The target is small nuclear ribonucleoprotein E.

Target sequence: MAFRGNQKVQKVMVQPINLIFRYLQNKSKVQIWVYEQVNLRIEGKIIGFDEYMNLVLDDACEVHLKKNTRTNLGRILLKGDNISLIQQVIEKENK

Starting nanobody, numbered sequentially along the chain: QVQLQESGGGLVQPGGSLRLSCAASGTVNKRFNMGWYRQAPGKERELVASITGRGRADYAESVEGRFTISRDNVKNTLYLQMNSLKPEDTAMYYCRDGFTNSWGQGTQVTVSS

Predicted starting complex, target first:
């Protein structure tokens, strides 16, 4: 019988550490996809990191996609093992 | 928390060298990055160099090849060796701890003839 069920698929995007450096350099706001949490994103500014992609985020918030709500978290540590994807957020200009 | 104190700034002629130091006290997370930032009059503070706990260093393009960041995890001290200094390197230089987002008070570097 093939083993199935609660298979944890670790979708870690290998991010070159220089990309994290550039996000830090540019003060970029990022959106982070949390592993196995399809309706939850974390947004914030990367202010610290280590070699294992553990991140310190400042001005962080939870973005709940289904409820369309946001919850402020302040400064958090996000463990690299929980990160599926990191995207830069491009803010729209107001006219 | 973490307290940071920079030193080693000064007045130097173009082409000269300086070595900045940043002493860290308190609870330092040696795994996370530390960095040097600088702020010239009328400009925003900018990241110059960052180094992780295992020694991975990254640099802004404007200083790559001229500046070298290093850290001593036993002494909890961060360094910036600055060679081939140019007038545009004139700024207040700040040490920063990435884990706590703590800043030092800065040390002035002035490059002028």
């Amino acid at each position: 019988m093939a083993f199935r069920g609660n298979q944890k698929v670790q979708k870690v995007m290998v991010q070159p550490i220089n990309l994290i450096f550039r996000y830090l350099q540019n003060k970029s706001k990022v959106q982070i996809w949390v592993y196995e949490q399809v309706n939850l994103r974390i947004e914030g500014k990367i202010i610290g990191f280590d070699e294992y992609m553990n991140l310190v985020l400042d001005d962080a918030c939870e973005v709940h996609l289904k409820k369309n709500t946001r919850t402020n978290l302040g400064r958090i540590l996000l463990k690299g093992d929980n990160i599926s994807l990191i995207q830069q957020v491009i803010e729209k200009e107001n006219k | 928390q973490v307290q940071l104190q920079e030193s080693g700034g000064g007045l130097v002629q173009p082409g000269g060298s300086l070595r900045l130091s940043c002493a860290a006290s308190g609870t330092v997370n040696k795994r996370f990055n530390m960095g040097w930032y600088r702020q010239a009059p009328g400009k925003e503070r900018e990241l110059v160099a960052s180094i992780t706990g295992r020694g991975r260093a990254d640099y802004a393009e404007s200083v790559e090849g001229r500046f070298t960041i290093s850290r001593d995890n036993v002494k909890n001290t961060l360094y910036l060796q600055m060679n081939s200094l140019k007038p545009e390197d004139t700024a207040m230089y700040y040490c920063r701890d990435g884990f706590t987002n703590s800043w030092g008070q800065g040390t002035q570097v002035t490059v002028s003839s």

Nothing here is measured in a lab: both the structures and the effects of the substitutions are computed.

## Variant 1: Asn33 and Asp58

Judged against the starting binder, the variant with leucine in place of Asn33 and threonine in place of Asp58 has a far looser predicted hold. Asn33, in CDR1, hydrogen-bonds to the backbone of target Phe49, while Asp58, in CDR2, rests against target Phe21. The variant cannot be placed reliably on the target, and neither change can be blamed alone. The starting design remains the running best.

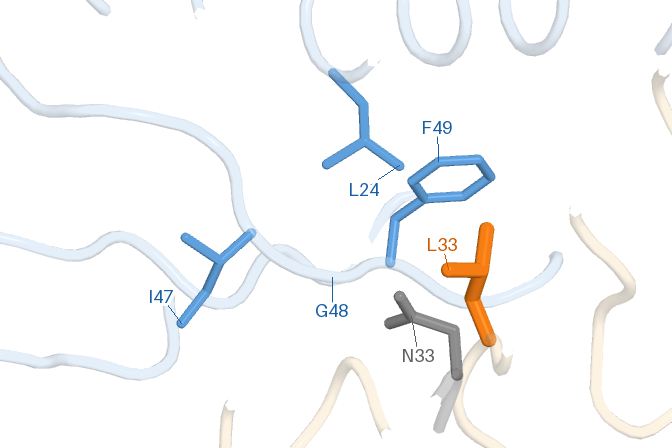
Leucine (orange) in place of Asn33 (gray), with target Leu24, Ile47, Gly48 and Phe49 (blue). In every panel, a dashed line is a polar contact in that particular model; the description keeps to bonds found in a majority of the models.

## Variant 2: Phe32 and Gly53

With isoleucine in place of Phe32 and asparagine in place of Gly53, predicted binding is greatly reduced. The Phe32 ring in CDR1 covers a patch of target strands that includes Phe49, Val56 and Leu77, whereas Gly53 in CDR2 only grazes target Glu51. Either altered packing or a less flexible loop might be responsible, and the pair is dropped.

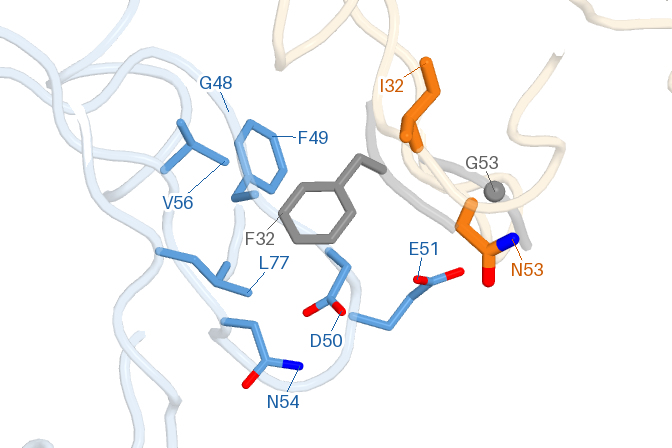
Isoleucine in place of Phe32 and asparagine in place of Gly53, overlaid on the earlier pose by target Phe49, Glu51 and Val56.

## Variant 3: Arg96

Modeled here is lysine in place of Arg96 in CDR3, and it appears to impair binding severely. The arginine lies against target Ile47 and hydrogen-bonds to its backbone. Lysine keeps the positive charge, so arginine's reach or flat guanidinium group probably matters. Arg96 stays.

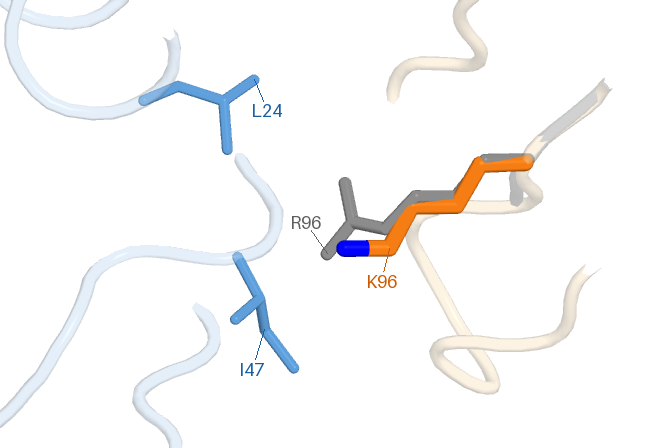
Lysine in place of Arg96, overlaid on the earlier pose by target Leu24 and Ile47.

## Variant 4: Gly53 and Arg56

The binder takes alanine in place of Gly53 and histidine in place of Arg56; predicted affinity falls far below the running best. Arg56, in CDR2, reaches Ile17 on the target's helix. These sparse contacts do not explain so large a loss, and neither change is kept.

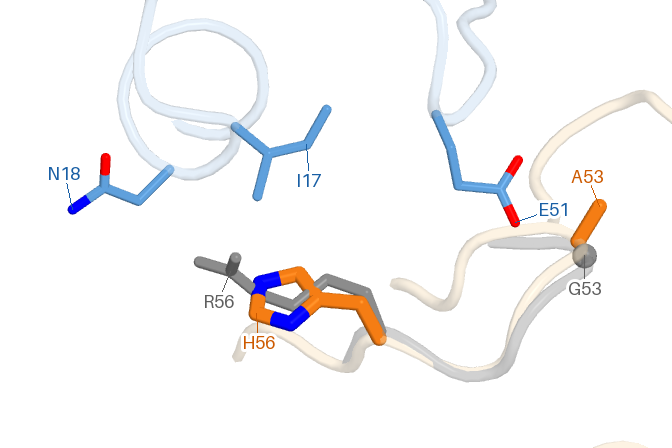
Histidine in place of Arg56 and alanine in place of Gly53, overlaid on the earlier pose by target Ile17, Asn18 and Glu51.

## Variant 5: Phe32

Compared with the running best, leucine in place of Phe32 gives a much looser modeled grip. Leucine is still hydrophobic, yet no dependable bound arrangement emerges. The target patch around Phe49 and Val56 therefore seems sensitive to side-chain shape, and leucine is set aside.

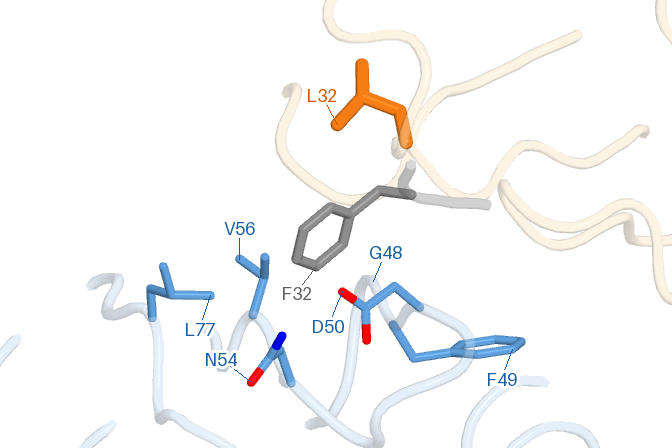
Leucine in place of Phe32, overlaid on the earlier pose by target Phe49, Val56 and Leu77.

## Variant 6: Arg31 and Phe32

With phenylalanine in place of Arg31 and tyrosine in place of Phe32, computed binding drops sharply. Arg31 in CDR1 leans on target Tyr52, and replacing it removes a positive charge near the target's acidic Asp50 and Glu51. Tyrosine meanwhile brings a hydroxyl to a partly nonpolar patch. Either could be costly, and both are discarded.

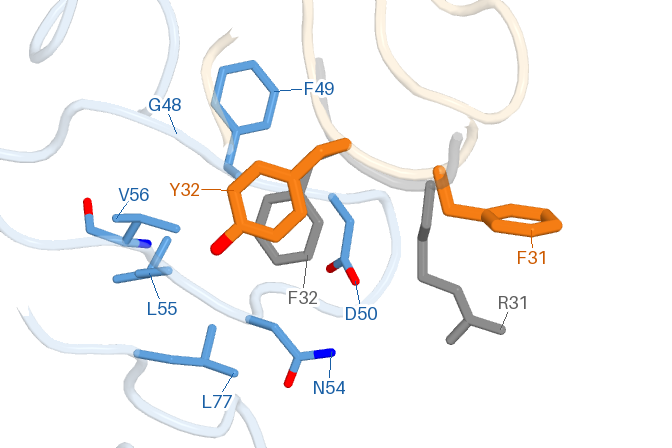
Tyrosine in place of Phe32 and phenylalanine in place of Arg31, overlaid on the earlier pose by target Phe49, Asp50 and Val56.

## Variant 7: Gly53 and Tyr59

This variant models histidine in place of Gly53 and leucine in place of Tyr59, and it appears to weaken binding greatly. The original CDR2 residues only brush target Glu51 and Phe21, respectively, so lost contacts offer little explanation. A disturbed loop shape is possible. The running best stands.

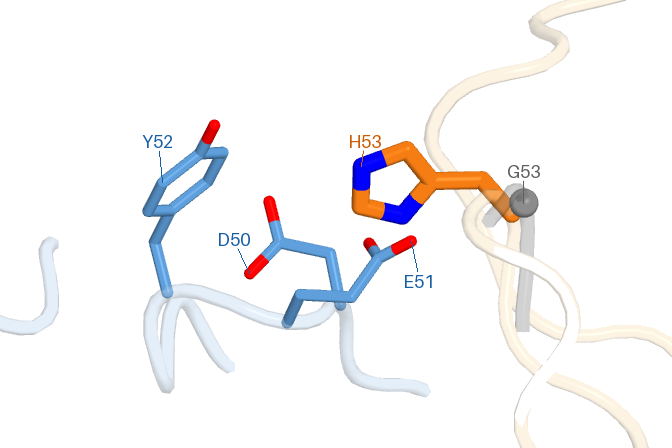
Histidine in place of Gly53, overlaid on the earlier pose by target Asp50, Glu51 and Tyr52.

## Variant 8: Ser50 and Asp58

CDR2 receives histidine in place of Ser50 and phenylalanine in place of Asp58; expected affinity is far lower than the running best's. Both original residues touch target Phe21. Two larger side chains may crowd that ring, though one alone could be at fault. The pair is not retained.

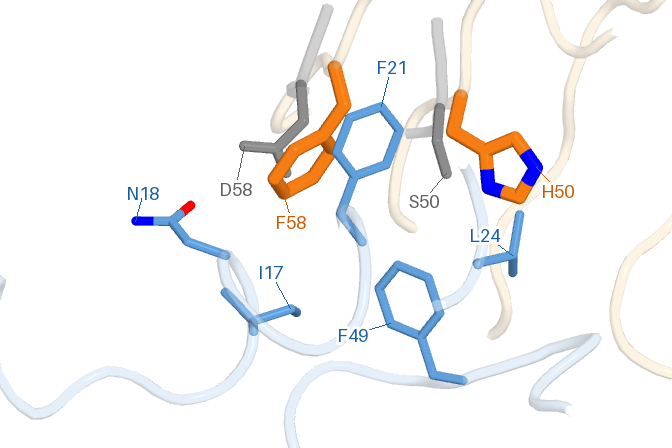
Phenylalanine in place of Asp58 and histidine in place of Ser50, with target Ile17, Phe21 and Phe49.

## Variant 9: Gly53 and Thr100

Set against the running best, the variant with proline in place of Gly53 and arginine in place of Thr100 has a far weaker predicted hold. Thr100 in CDR3 makes a backbone hydrogen bond to target Arg75. An arginine there might repel that partner, while proline could restrict the CDR2 backbone. Neither goes forward.

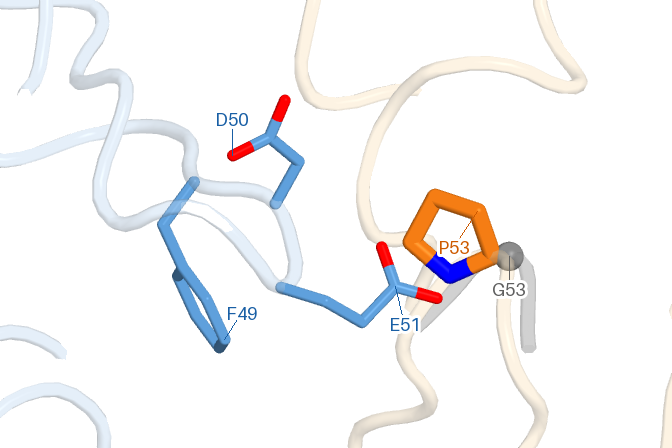
Proline in place of Gly53, overlaid on the earlier pose by target Phe49, Asp50 and Glu51.

## Variant 10: Arg31 and Ser50

With glutamine in place of both Arg31 and Ser50, modeled binding is much reduced. One substitution removes a charge beside target Tyr52, and the other lengthens a small side chain next to target Phe21. Their effects cannot be separated, and both original residues stay.

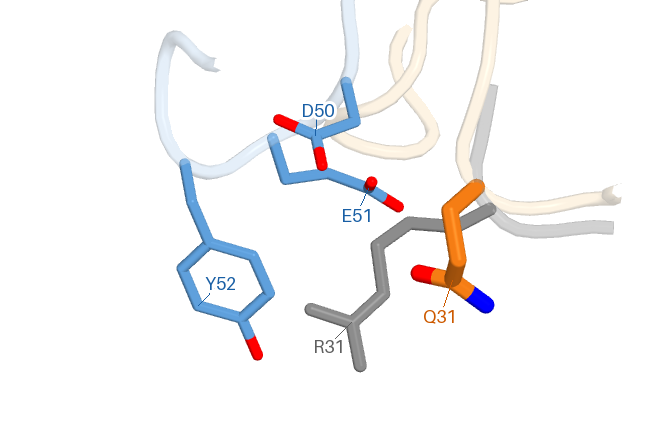
Glutamine in place of Arg31, overlaid on the earlier pose by target Asp50, Glu51 and Tyr52.

## Variant 11: Arg54 and Asp58

Modeled next is tyrosine in place of Arg54 with serine in place of Asp58, which appears to impair binding heavily. Arg54 in CDR2 hydrogen-bonds to target Tyr52 and, through its backbone, to target Glu51. Losing a cation by this acidic loop may hurt, as may trimming the contact with target Phe21. The variant is dropped.

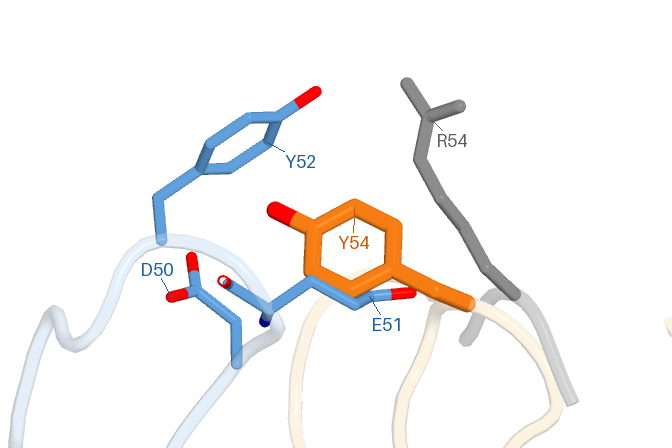
Tyrosine in place of Arg54, overlaid on the earlier pose by target Asp50, Glu51 and Tyr52.

## Variant 12: Arg31

The binder carries tyrosine in place of Arg31; predicted affinity decreases steeply relative to the running best. This isolates position 31, where an aromatic ring apparently cannot stand in for arginine beside target Tyr52. Attraction to nearby target Asp50 is a plausible reason, and Arg31 remains.

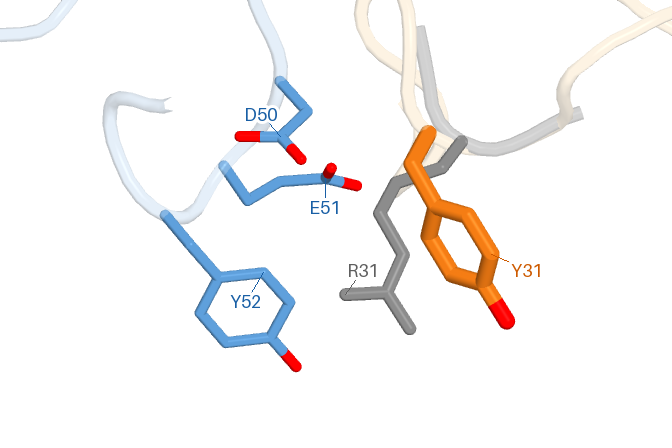
Tyrosine in place of Arg31, overlaid on the earlier pose by target Asp50, Glu51 and Tyr52.

## Variant 13: Asn33 and Phe99

Judged against the running best, threonine in place of Asn33 with proline in place of Phe99 gives a far looser computed hold. Asn33 pairs with the backbone of target Phe49, and Phe99 in CDR3 sits against target Val56. Proline removes that ring and constrains the loop, but its share of the loss is unknown. The pair is set aside.

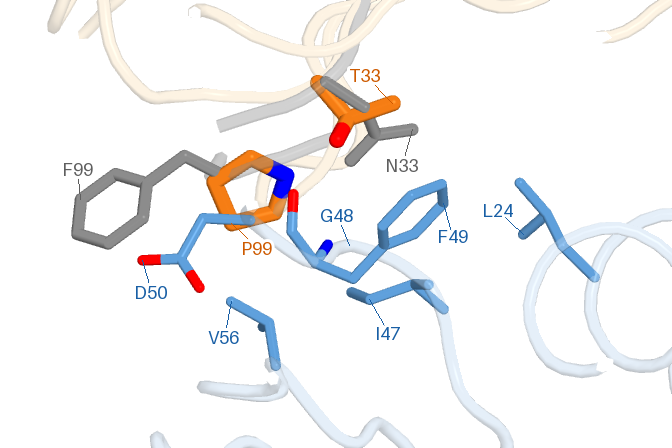
Threonine in place of Asn33 and proline in place of Phe99, overlaid on the earlier pose by target Ile47, Phe49 and Val56.

## Variant 14: Asn33 and Asn101

With tryptophan in place of Asn33 and glutamine in place of Asn101, predicted binding is greatly diminished. Tryptophan may be too bulky to let the binder's backbone approach target Phe49, while glutamine lengthens a CDR3 side chain already touching target Ile47. Neither is adopted.

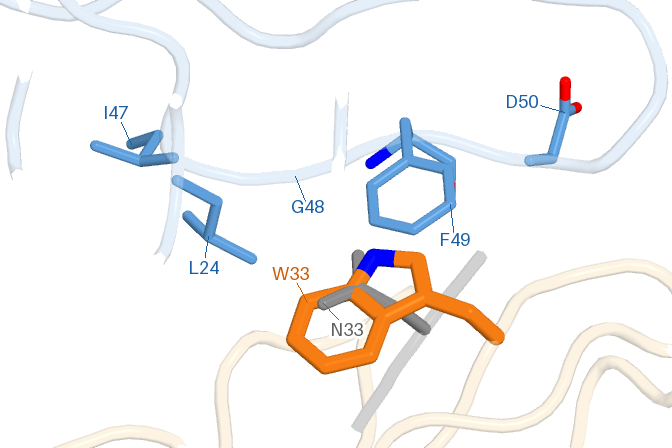
Tryptophan in place of Asn33, with target Leu24, Ile47 and Phe49.

## Variant 15: Arg54

The change modeled here is glutamine in place of Arg54, and it appears to damage binding severely. Glutamine can still form hydrogen bonds, but it is shorter and neutral. This suggests that charge or reach matters beside target Glu51 and Tyr52. The starting design is still the running best.

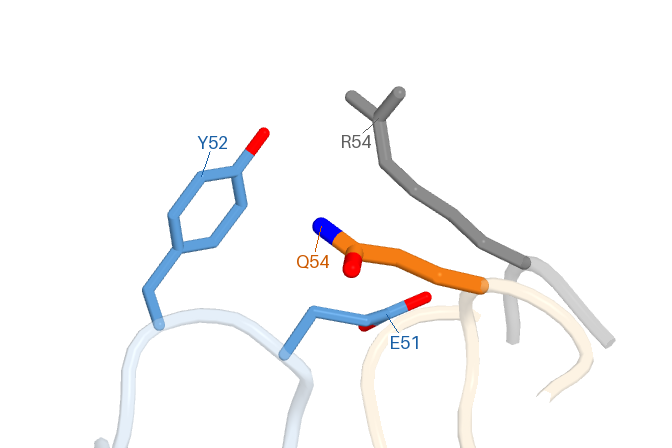
Glutamine in place of Arg54, overlaid on the earlier pose by target Glu51 and Tyr52.

## Variant 16: Arg56

The binder takes tyrosine in place of Arg56; predicted affinity rises above the running best. The arginine's contact with target Ile17 disappears, and tyrosine only skims target Phe21, so the benefit may be indirect. Binder Asp58 gains a salt bridge to target Arg22, and binder Thr52 shifts from target Phe49 to Phe21. Binder Phe32 and Leu47 lose touch with target Leu77 and Phe21, respectively. This variant becomes the running best.

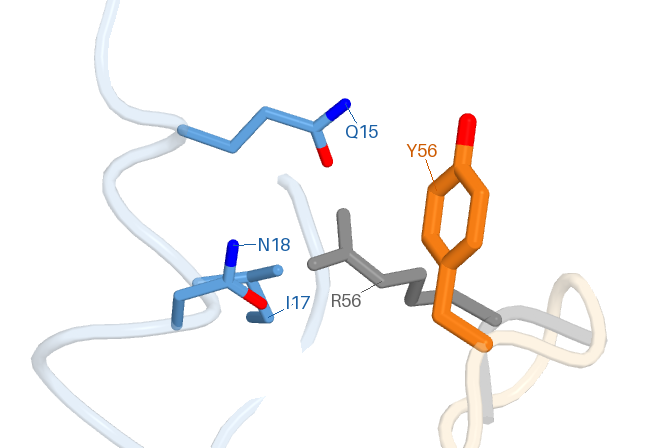
Tyrosine in place of Arg56, with target Gln15, Ile17 and Asn18.

## Variant 17: Asn33 and Asp58

Compared with the running best, the variant with threonine in place of Asn33 and phenylalanine in place of Asp58 has a far firmer predicted hold. Threonine preserves the hydrogen bonds and packing with target Phe49. Phenylalanine gives up the salt bridge to target Arg22 but nestles among target Ile17, Asn18, Phe21 and Phe49, a largely nonpolar surface that should suit a ring.

Elsewhere, binder Arg54 gains a salt bridge to target Glu51, and binder Phe32 and Leu47 recover the contacts just lost. Phe32 also leaves target Gly48, and binder Thr52 leaves target Phe21 and Glu51.

Both substitutions are carried forward, and neither can take sole credit. Their poor showings in variants 8 and 13 may reflect their partners there, or the absence of binder Tyr56.

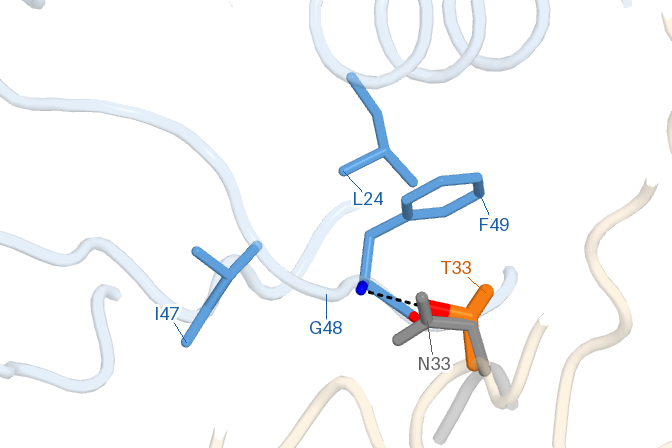
Threonine in place of Asn33, with target Leu24, Ile47, Gly48 and Phe49.

## Variant 18: Phe32 and Tyr56

With isoleucine in place of Phe32 and aspartate in place of Tyr56, predicted binding is enhanced. Isoleucine keeps contact with target Phe49, Asp50 and Val56, picks up Gly48, and lets go of Asn54 and Leu77. Binder Tyr56 has no stable partner in the running best, and aspartate puts a negative charge near target Glu51, which is normally unfavorable. The contacts do not readily explain the gain. Both substitutions are kept, and the contrast with variant 2 suggests that isoleucine's fate depends on the changes around it.

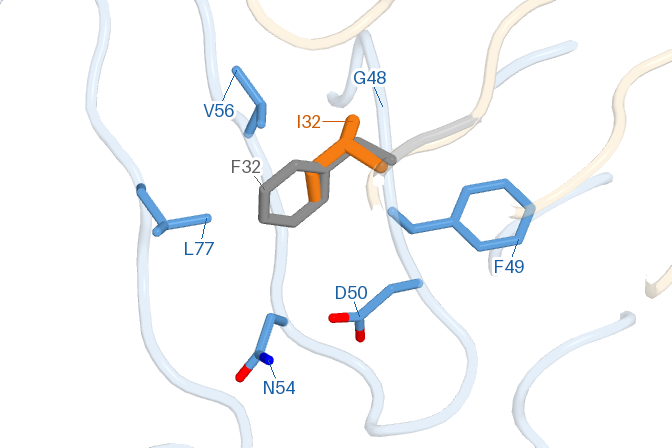
Isoleucine in place of Phe32, with target Gly48, Phe49, Asp50 and Val56.

## What the target wants

Variant 18 is the overall best, predicted to bind far better than the start. Relative to that design, it has isoleucine in place of Phe32, threonine in place of Asn33, aspartate in place of Arg56 and phenylalanine in place of Asp58.

Final sequence: QVQLQESGGGLVQPGGSLRLSCAASGTVNKRITMGWYRQAPGKERELVASITGRGDAFYAESVEGRFTISRDNVKNTLYLQMNSLKPEDTAMYYCRDGFTNSWGQGTQVTVSS

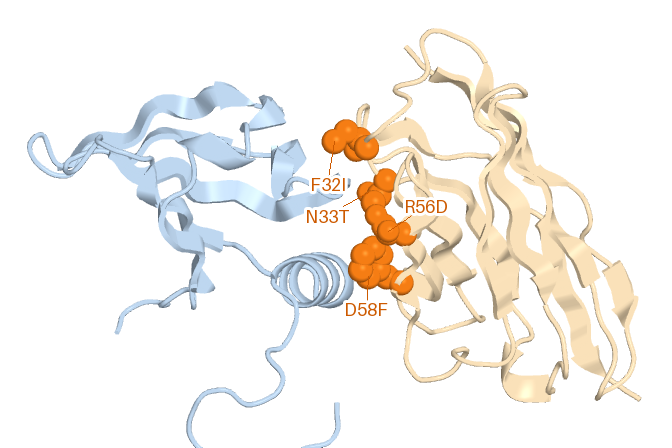
The whole final complex, with the target pale blue, the binder pale orange and the side chains that differ from the start as orange spheres.

The predictions favor a binder that pairs with the target strand at Phe49 and covers the neighboring helix. At binder position 33, that means a compact polar residue, threonine or asparagine, that keeps the hydrogen bonds to the strand. Position 32 takes a hydrophobic side chain of suitable shape, phenylalanine or isoleucine depending on context. Phenylalanine at 58, together with threonine at 33, is favored over the target's Ile17, Phe21 and Phe49 surface, with the binder's small Ser50 and framework Leu47 also meeting Phe21.

Around this center, the predictions favor arginines at binder positions 31 and 54, which end up in salt bridges with target Asp50 and Glu51, and arginine at 96 against target Ile47. Framework Glu44 and Arg45 engage target Lys27 but are untested, while binder Thr100 and Asn101 hydrogen-bond to the target's Arg75 and Asp58. Position 56 accepts very different side chains.

The clearest things to avoid, each disfavored alone in the starting binder, are tyrosine at 31, leucine at 32, glutamine at 54 and lysine at 96. Replacing binder Gly53, enlarging Ser50, or putting a large hydrophobic residue at 33 or proline at 99 also looks risky, though that evidence comes only from paired substitutions.